# Designing a minibinder for ribosomal protein bS6

The target is small ribosomal subunit protein bS6 from unclassified Actinomycetota.

Target sequence: MNKYELMLMLHPETAEERQAEIQARLRSTIEDGKGTIIGLDDWGRRKLAYEIKGQTDGLYSVHTFSAGPETLAEVERQLGITDEVMRFMTTRPPVRSPKPE

Starting binder: SSAEEERRRRSYAAARRLVELAASGRASEEEVRRAVREALEYQDPADIGLNIVLEKGISLRMKRVVFEELRKRGSSPDLERLWAMLQ

Co-folded model of the target and the binder:
Amino acid sequence: MNKYELMLMLHPETAEERQAEIQARLRSTIEDGKGTIIGLDDWGRRKLAYEIKGQTDGLYSVHTFSAGPETLAEVERQLGITDEVMRFMTTRPPVRSPKPE
Amino acid sequence: SSAEEERRRRSYAAARRLVELAASGRASEEEVRRAVREALEYQDPADIGLNIVLEKGISLRMKRVVFEELRKRGSSPDLERLWAMLQ
């Protein structure tokens, strides 16, 4: 299990119900894979520095969770085919060099 | 107003130029830093930073170069949060 941060940018016209559906699907996928939701930091609607998919705004959030590599791959796969997702980026928190132990 | 529209066009053009340079693999770090400074004439560091973090075509190293330049302008909670994600 590793800790991940997922930055997610949704189409600005995504309805609140659809946003909730996307979030619920993420939670279900993570928990079914024995992961844990650690946090959600909702940044709200933000202006884009340049147009993306014809939009000048996006809905931004950062999702922090623990998951195994197969679960992360499934999360990213689901985001990649979700029409409302304009961009996403997953990062791993800094990890110190592995110890021999 | 038409002045506002022109400024918006210039703002988007500067930000697109920054992304293109940072993603090209051919630009020097100094060229990218200059493009960041040009974009900062129009937009807040955190707004630029949000878009840069999400650009898959920009290497992690180059994202850090961009953020080093953004952070020289000053700090904000959002900018520092994004910077932490790149560490």
């Amino acid at each position: 299990m590793n800790k991940y941060e997922l930055m997610l940018m949704l189409h600005p016209e995504t309805a609140e119900e659809r946003q909730a559906e996307i979030q619920a699907r993420l939670r279900s996928t993570i928990e079914d894979g024995k992961g844990t939701i650690i946090g959600l930091d909702d940044w709200g609607r933000r202006k884009l520095a340049y147009e993306i998919k014809g939009q000048t705004d996006g809905l931004y959030s950062v999702h922090t969770f623990s998951a195994g590599p197969e679960t992360l791959a499934e999360v990213e796969r689901q985001l990649g085919i979700t029409d409302e997702v304009m961009r996403f980026m997953t990062t791993r928190p800094p990890v110190r060099s592995p110890k021999p132990e | 107003s038409s002045a506002e529209e022109e400024r918006r066009r210039r703002s988007y053009a500067a930000a697109r130029r920054l992304v293109e340079l940072a993603a090209s693999g051919r630009a020097s770090e100094e060229e990218v830093r200059r493009a960041v400074r040009e974009a900062l004439e129009y937009q807040d560091p955190a707004d630029i930073g949000l878009n840069i973090v999400l650009e898959k075509g920009i290497s992690l190293r180059m994202k850090r170069v961009v953020f080093e330049e953004l952070r020289k302008r000053g700090s904000s909670p959002d900018l520092e949060r994004l910077w932490a994600m790149l560490q």

Every structure and outcome here is a computed prediction, not a laboratory measurement.

## Helix 1 and the target's Ala49–Tyr50 loop

What does Y12L, in the binder's helix 1, do to the starting design?

Result: The variant scores below its parent and is dropped. Tyr12 lies against the target's Ala49, Tyr50, Glu51 and Thr56, whereas leucine reaches only Tyr50. The broad aromatic ring probably covers this loop better than a shorter, branched side chain can.

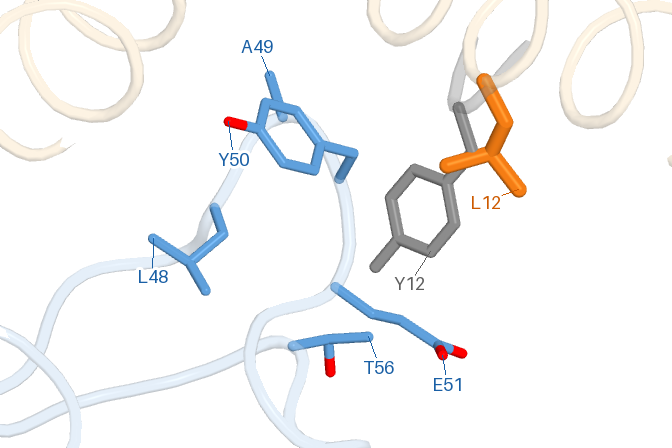
Y12L beside target Leu48, Ala49, Tyr50, Glu51 and Thr56, with the old side chain gray, the new one orange and the target's residues blue. These views use one predicted model apiece and draw its polar contacts as dashes; only those that persist from model to model count as bonds in the text.

What about S11M, one position earlier?

Result: Predicted affinity decreases. Serine and methionine both just graze the target's Ala49, so the longer side chain adds no packing. The contacts do not explain the decline.

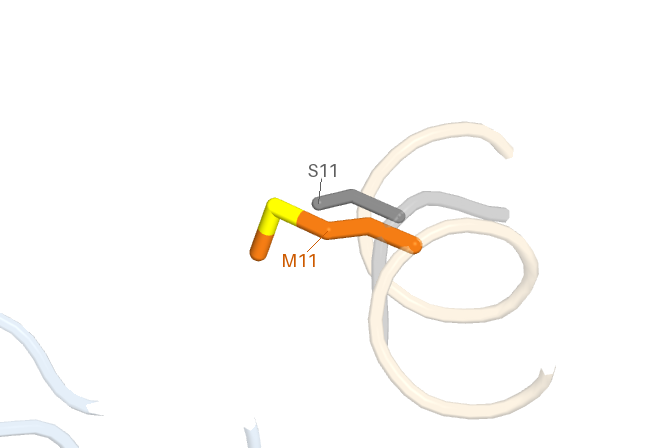
S11M, with no target residue near enough to be drawn.

## Helices 3 and 5 against the target's strands

How does the binder respond to L54R in helix 3 together with R81E in helix 5?

Result: It scores far below the parent, and the model cannot place it with confidence. In the parent, Leu54 nestles among the target's Met7, Met9, Tyr60, Arg87 and Phe88, while Arg81 forms a salt bridge with target Glu5. One change puts a charge into a largely hydrophobic site and the other reverses a paired charge, so either could be responsible.

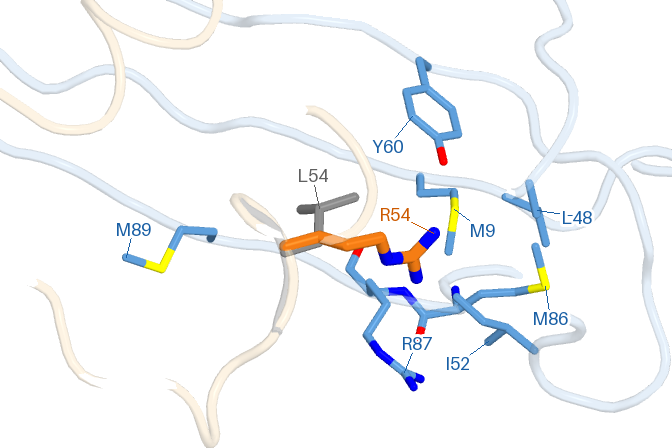
L54R, overlaid on the parent's pose, near target Met9, Tyr60, Arg87 and Met89.

What happens with D78Y in helix 5?

Result: Predicted affinity decreases. Asp78 rests against the target's Trp43 and forms a salt bridge with its Arg46. Tyrosine touches both but carries no charge, which suggests that extra bulk cannot replace the ion pair.

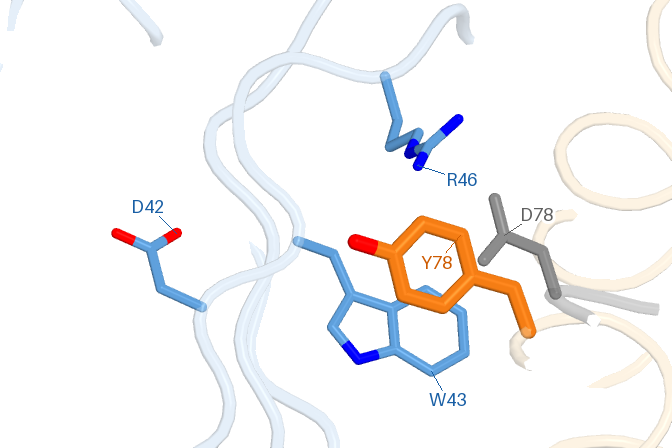
D78Y with target Asp42, Trp43 and Arg46.

And if L50M and L54R in helix 3 are combined with M85A in helix 5?

Result: The variant falls far below the parent, with no reliable placement on the target. The parent's Leu50, Leu54 and Met85 all meet target Met7, and Leu50 also touches Trp43, Arg46 and Tyr60. Disturbing this hydrophobic cluster is a plausible cause. Both variants containing L54R fare badly, but neither tests it alone.

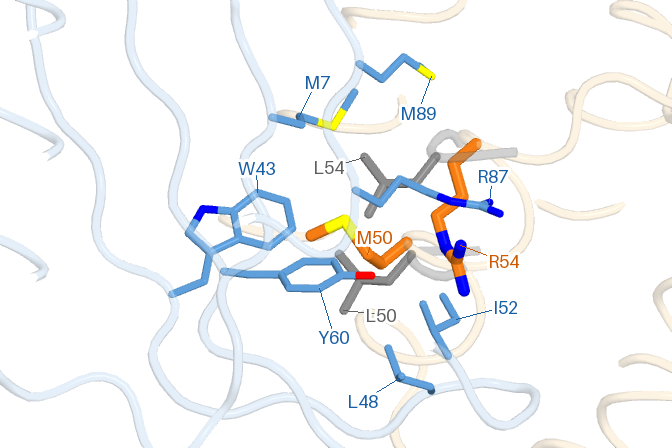
L54R and L50M near target Met7, Trp43, Tyr60 and Arg87.

How does D78E, which lengthens the acidic side chain by one carbon, compare?

Result: It scores below the parent. Glutamate keeps both the contact with target Trp43 and the salt bridge to Arg46, though the binder's Tyr12 loses touch with target Glu51. Nothing at position 78 itself accounts for the drop.

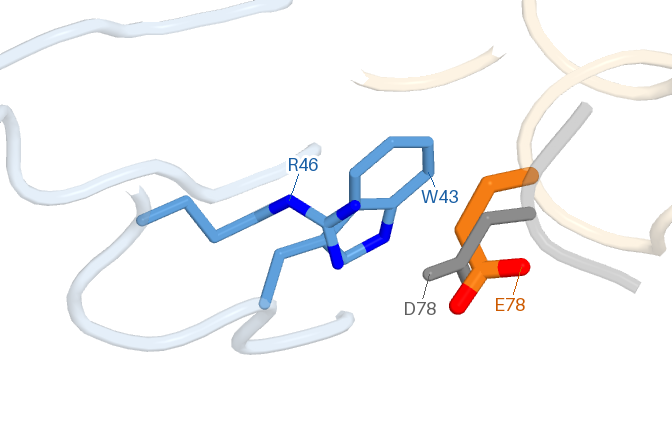
D78E with target Trp43 and Arg46.

What does R81M do, one turn along the same helix?

Result: Predicted affinity decreases, so the starting design remains the parent. Methionine stays against target Trp43 and adds Val62, but gives up the salt bridge to Glu5. The binder's Tyr12 also parts from target Thr56. Hydrophobic contact seems a poor trade for the charge here.

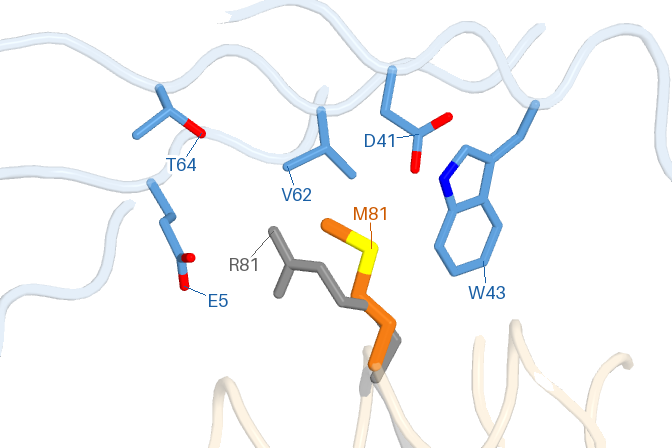
R81M among target Glu5, Asp41, Trp43 and Val62.

## Helix 3 and the loop that follows it

What comes of combining N51A in helix 3, S59P in the next loop and R81Q in helix 5?

Result: This variant scores above the parent and takes its place. Asn51 touches target Leu48, Ala49 and Tyr50 and hydrogen-bonds to the Ala49 backbone; alanine keeps only Tyr50. The binder's Glu55 also stops packing against that ring. Gln81 stays on target Trp43 and trades the Glu5 salt bridge for a hydrogen bond to Asp41. Position 59 has no stable target contact either way, although proline may stiffen the loop. The contacts do not explain the gain, and no single change can be credited.

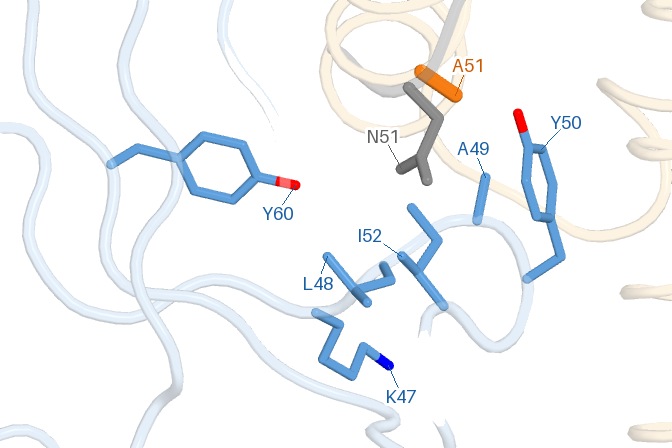
N51A beside target Leu48, Ala49 and Tyr50.

How does G57R, in that same binder loop, fare?

Result: Predicted affinity increases, and the change is kept. Neither glycine nor arginine holds a lasting contact with the target. The binder shifts, and target Tyr50 loses its packing with Ala51 and its hydrogen bond with Glu55. Replacing a flexible glycine might steady the loop, but the contacts offer no explanation.

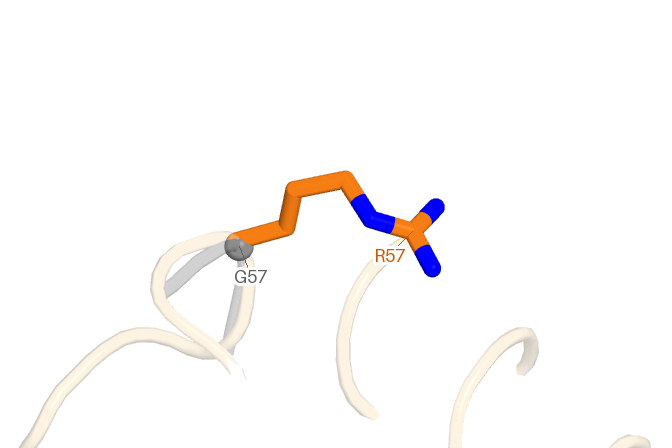
G57R, with no target residue within drawing range.

What is the effect of D47T in helix 3?

Result: The variant scores far below the parent. Asp47 only brushes the target's Lys47 and Ala49, yet with threonine the model finds no convincing pose. Such slight contacts do not account for so large a fall.

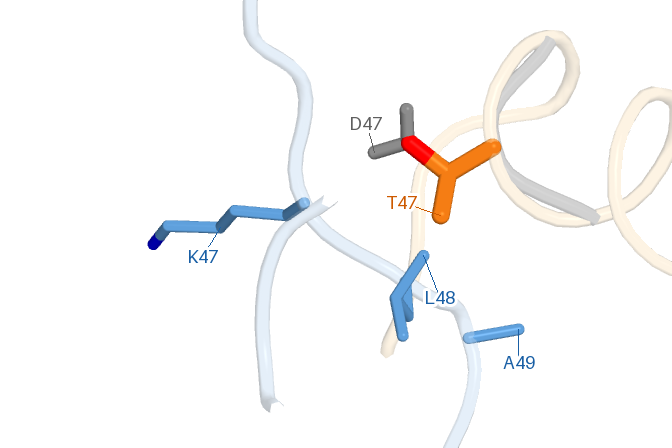
D47T, superimposed on the parent's pose, near target Lys47, Leu48 and Ala49.

What about L50W, a turn further along?

Result: Predicted affinity is essentially unchanged, and the parent keeps Leu50. Tryptophan retains leucine's contacts with target Met7, Trp43 and Tyr60 and adds Val62. The pose moves, bringing the binder's Val53 against Met7. The site apparently accepts a larger hydrophobic group without rewarding it.

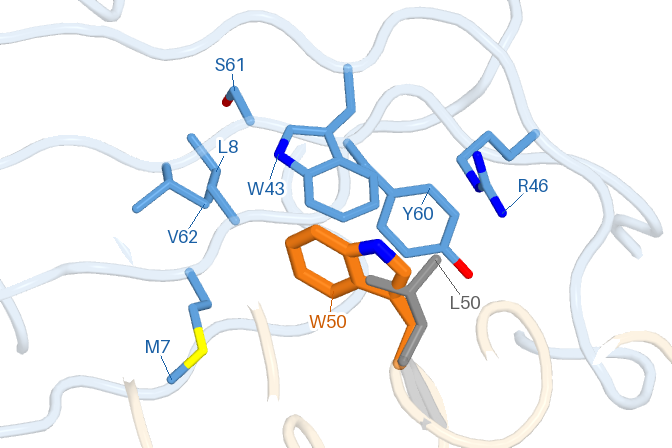
L50W among target Met7, Trp43, Tyr60 and Val62.

## Helix 1 at the target's Tyr50

How does V19I, which adds one carbon in helix 1, compare?

Result: It scores below the parent. Both side chains lie against target Tyr50, but the binder's position shifts with isoleucine. The fit may leave little spare room, though the contacts show no clear cause.

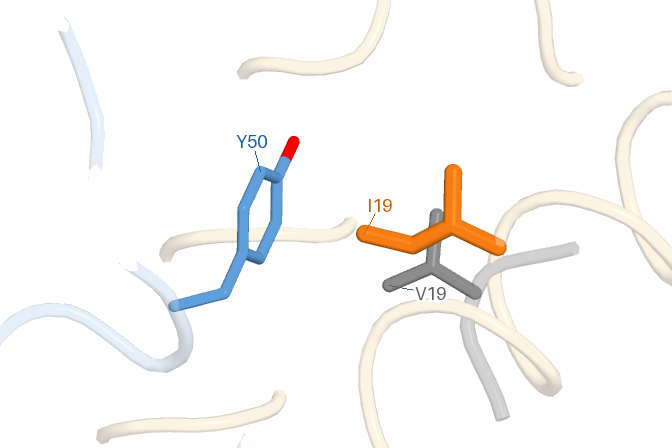
V19I beside target Tyr50.

What happens when A15M and R16Q are made together?

Result: Predicted affinity decreases sharply. Ala15 touches target Ala49, and methionine extends this to Tyr50. However, Arg16 packs against Tyr50 while glutamine makes no sustained contact, and the pose shifts. Crowding at position 15 or the loss of arginine's long side chain against the ring could each contribute.

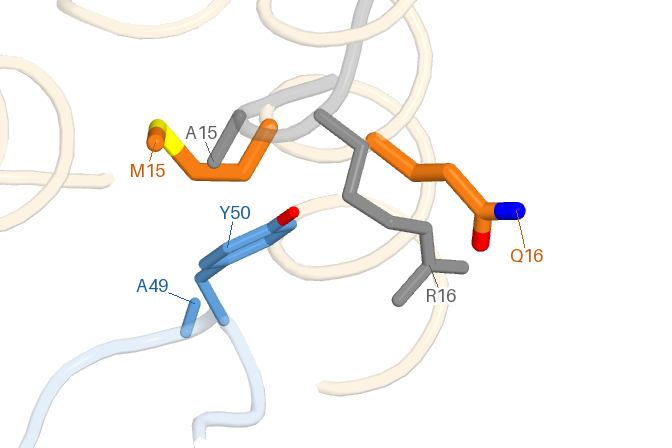
A15M and R16Q with target Ala49 and Tyr50.

## The helices on either side of the interface

What does Q81R, which restores the original residue in helix 5, do?

Result: The variant scores above the parent and replaces it. By now Gln81 only rests on target Trp43. Arginine keeps that contact and forms salt bridges with both Glu5 and Asp41, and as the pose adjusts, the binder's Ala15 reaches target Tyr50. A positive charge appears well suited to these two acids, which also suggests that the earlier triple variant gained despite R81Q.

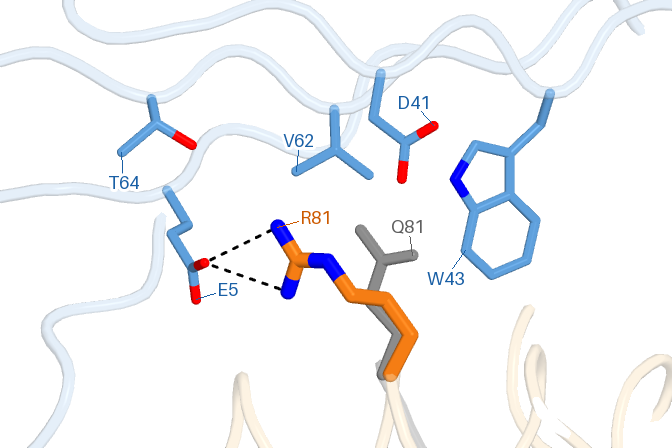
Q81R among target Glu5, Asp41 and Trp43.

How do S11V and R16Y fare together in helix 1?

Result: They leave the variant far below the parent. Valine loses serine's faint contact with target Ala49, tyrosine only skims the Tyr50 that Arg16 packs against, and the binder's Ala15 also leaves that ring. Both variants that replace Arg16 drop steeply, hinting that it matters, but each carries a second change.

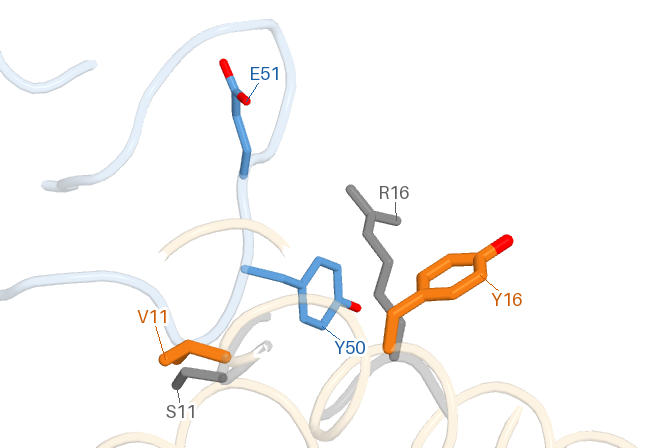
R16Y and S11V, with target Tyr50 and Glu51.

What does D78E in helix 5 do on the current parent?

Result: This time the two score about level, and Asp78 stays. Either acid touches target Trp43 and pairs with Arg46. The cost of the longer side chain seems to depend on the rest of the binder, and it brings no benefit in either setting.

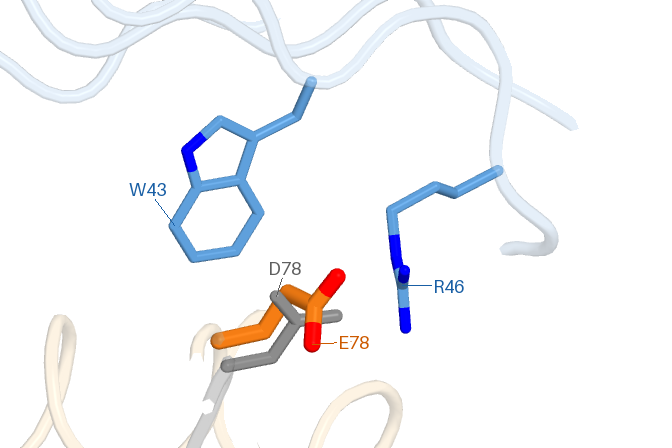
D78E on the current parent, beside target Trp43 and Arg46.

And R81E by itself?

Result: Predicted affinity decreases. Glutamate still touches target Trp43, but both salt bridges vanish and its negative charge sits close to Asp41, where repulsion is likely. The binder's Ala15 also loses target Tyr50, and its Met85 loses Val62. This variant can still be placed on the target, suggesting that L54R contributed to the larger fall when the two were paired.

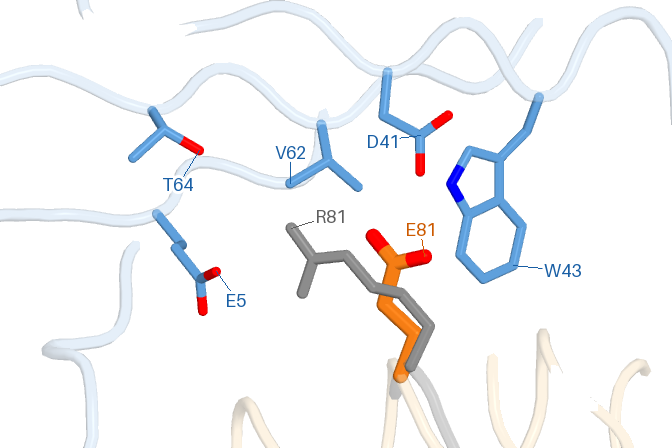
R81E near target Glu5, Asp41 and Trp43.

What follows from D47T in helix 3 together with L82A in helix 5?

Result: Predicted affinity increases, and both changes are kept. In this parent Asp47 forms a salt bridge with target Arg46; threonine packs against Ala49 instead. Leu82 rests on target Trp43, whereas alanine only grazes Met7. The binder's Val53 gains contact with Met7, and its Glu55 loses a salt bridge to target Arg87.

D47T alone scores far below an earlier parent, so its effect seems to depend on context. The smaller Ala82 may let the helices settle differently, but the parents also differ at position 81, and L82A is never tested alone.

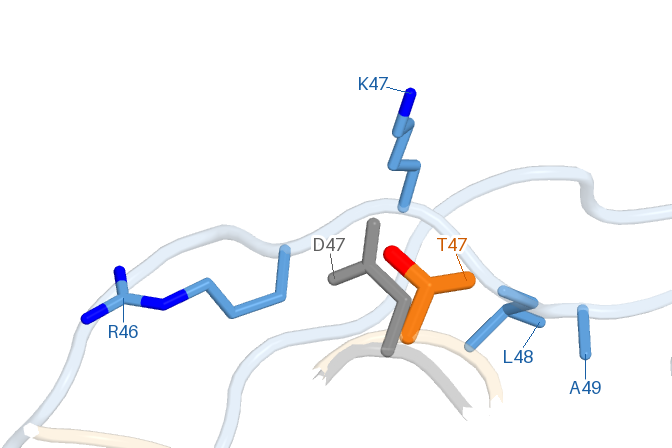
D47T near target Arg46, Lys47, Leu48 and Ala49.

## What bS6 wants from a binder

This last variant is the best overall. It carries D47T, N51A, G57R, S59P and L82A, and scores far above the starting design, with a confidently predicted interface.

Final binder: SSAEEERRRRSYAAARRLVELAASGRASEEEVRRAVREALEYQDPATIGLAIVLEKRIPLRMKRVVFEELRKRGSSPDLERAWAMLQ

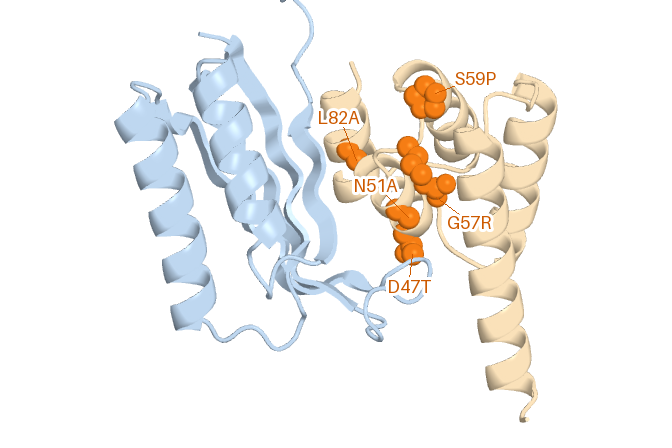
The final complex, with the target pale blue, the binder pale orange and side chains that differ from the start shown as orange spheres.

On the target's strands, the predictions favor a hydrophobic center. The binder's Leu50, Val53, Leu54 and Met85 gather around target Met7, with the two leucines extending across Trp43, Tyr60, Met9 and Phe88. Position 50 tolerates tryptophan, while arginine at 54 appears only in variants that score very poorly.

Beside that center, they favor complementary charges: arginine at binder position 81 for target Glu5 and Asp41, and an acid, preferably aspartate, at 78 for target Arg46. Neutral or acidic replacements at 81 and tyrosine at 78 are best avoided.

At the target's Ala49–Tyr50 loop, they favor helix 1 as it began, with aromatic Tyr12, small Ala15, long Arg16 and compact Val19. Every variant that alters this helix scores below its parent.

Finally, the predictions favor Arg57, which has no steady target contact, and support Thr47, Ala51, Pro59 and Ala82 only in the combinations tried. More contacts do not reliably raise predicted affinity, and a change that lowers it in one parent may be part of a gain in another.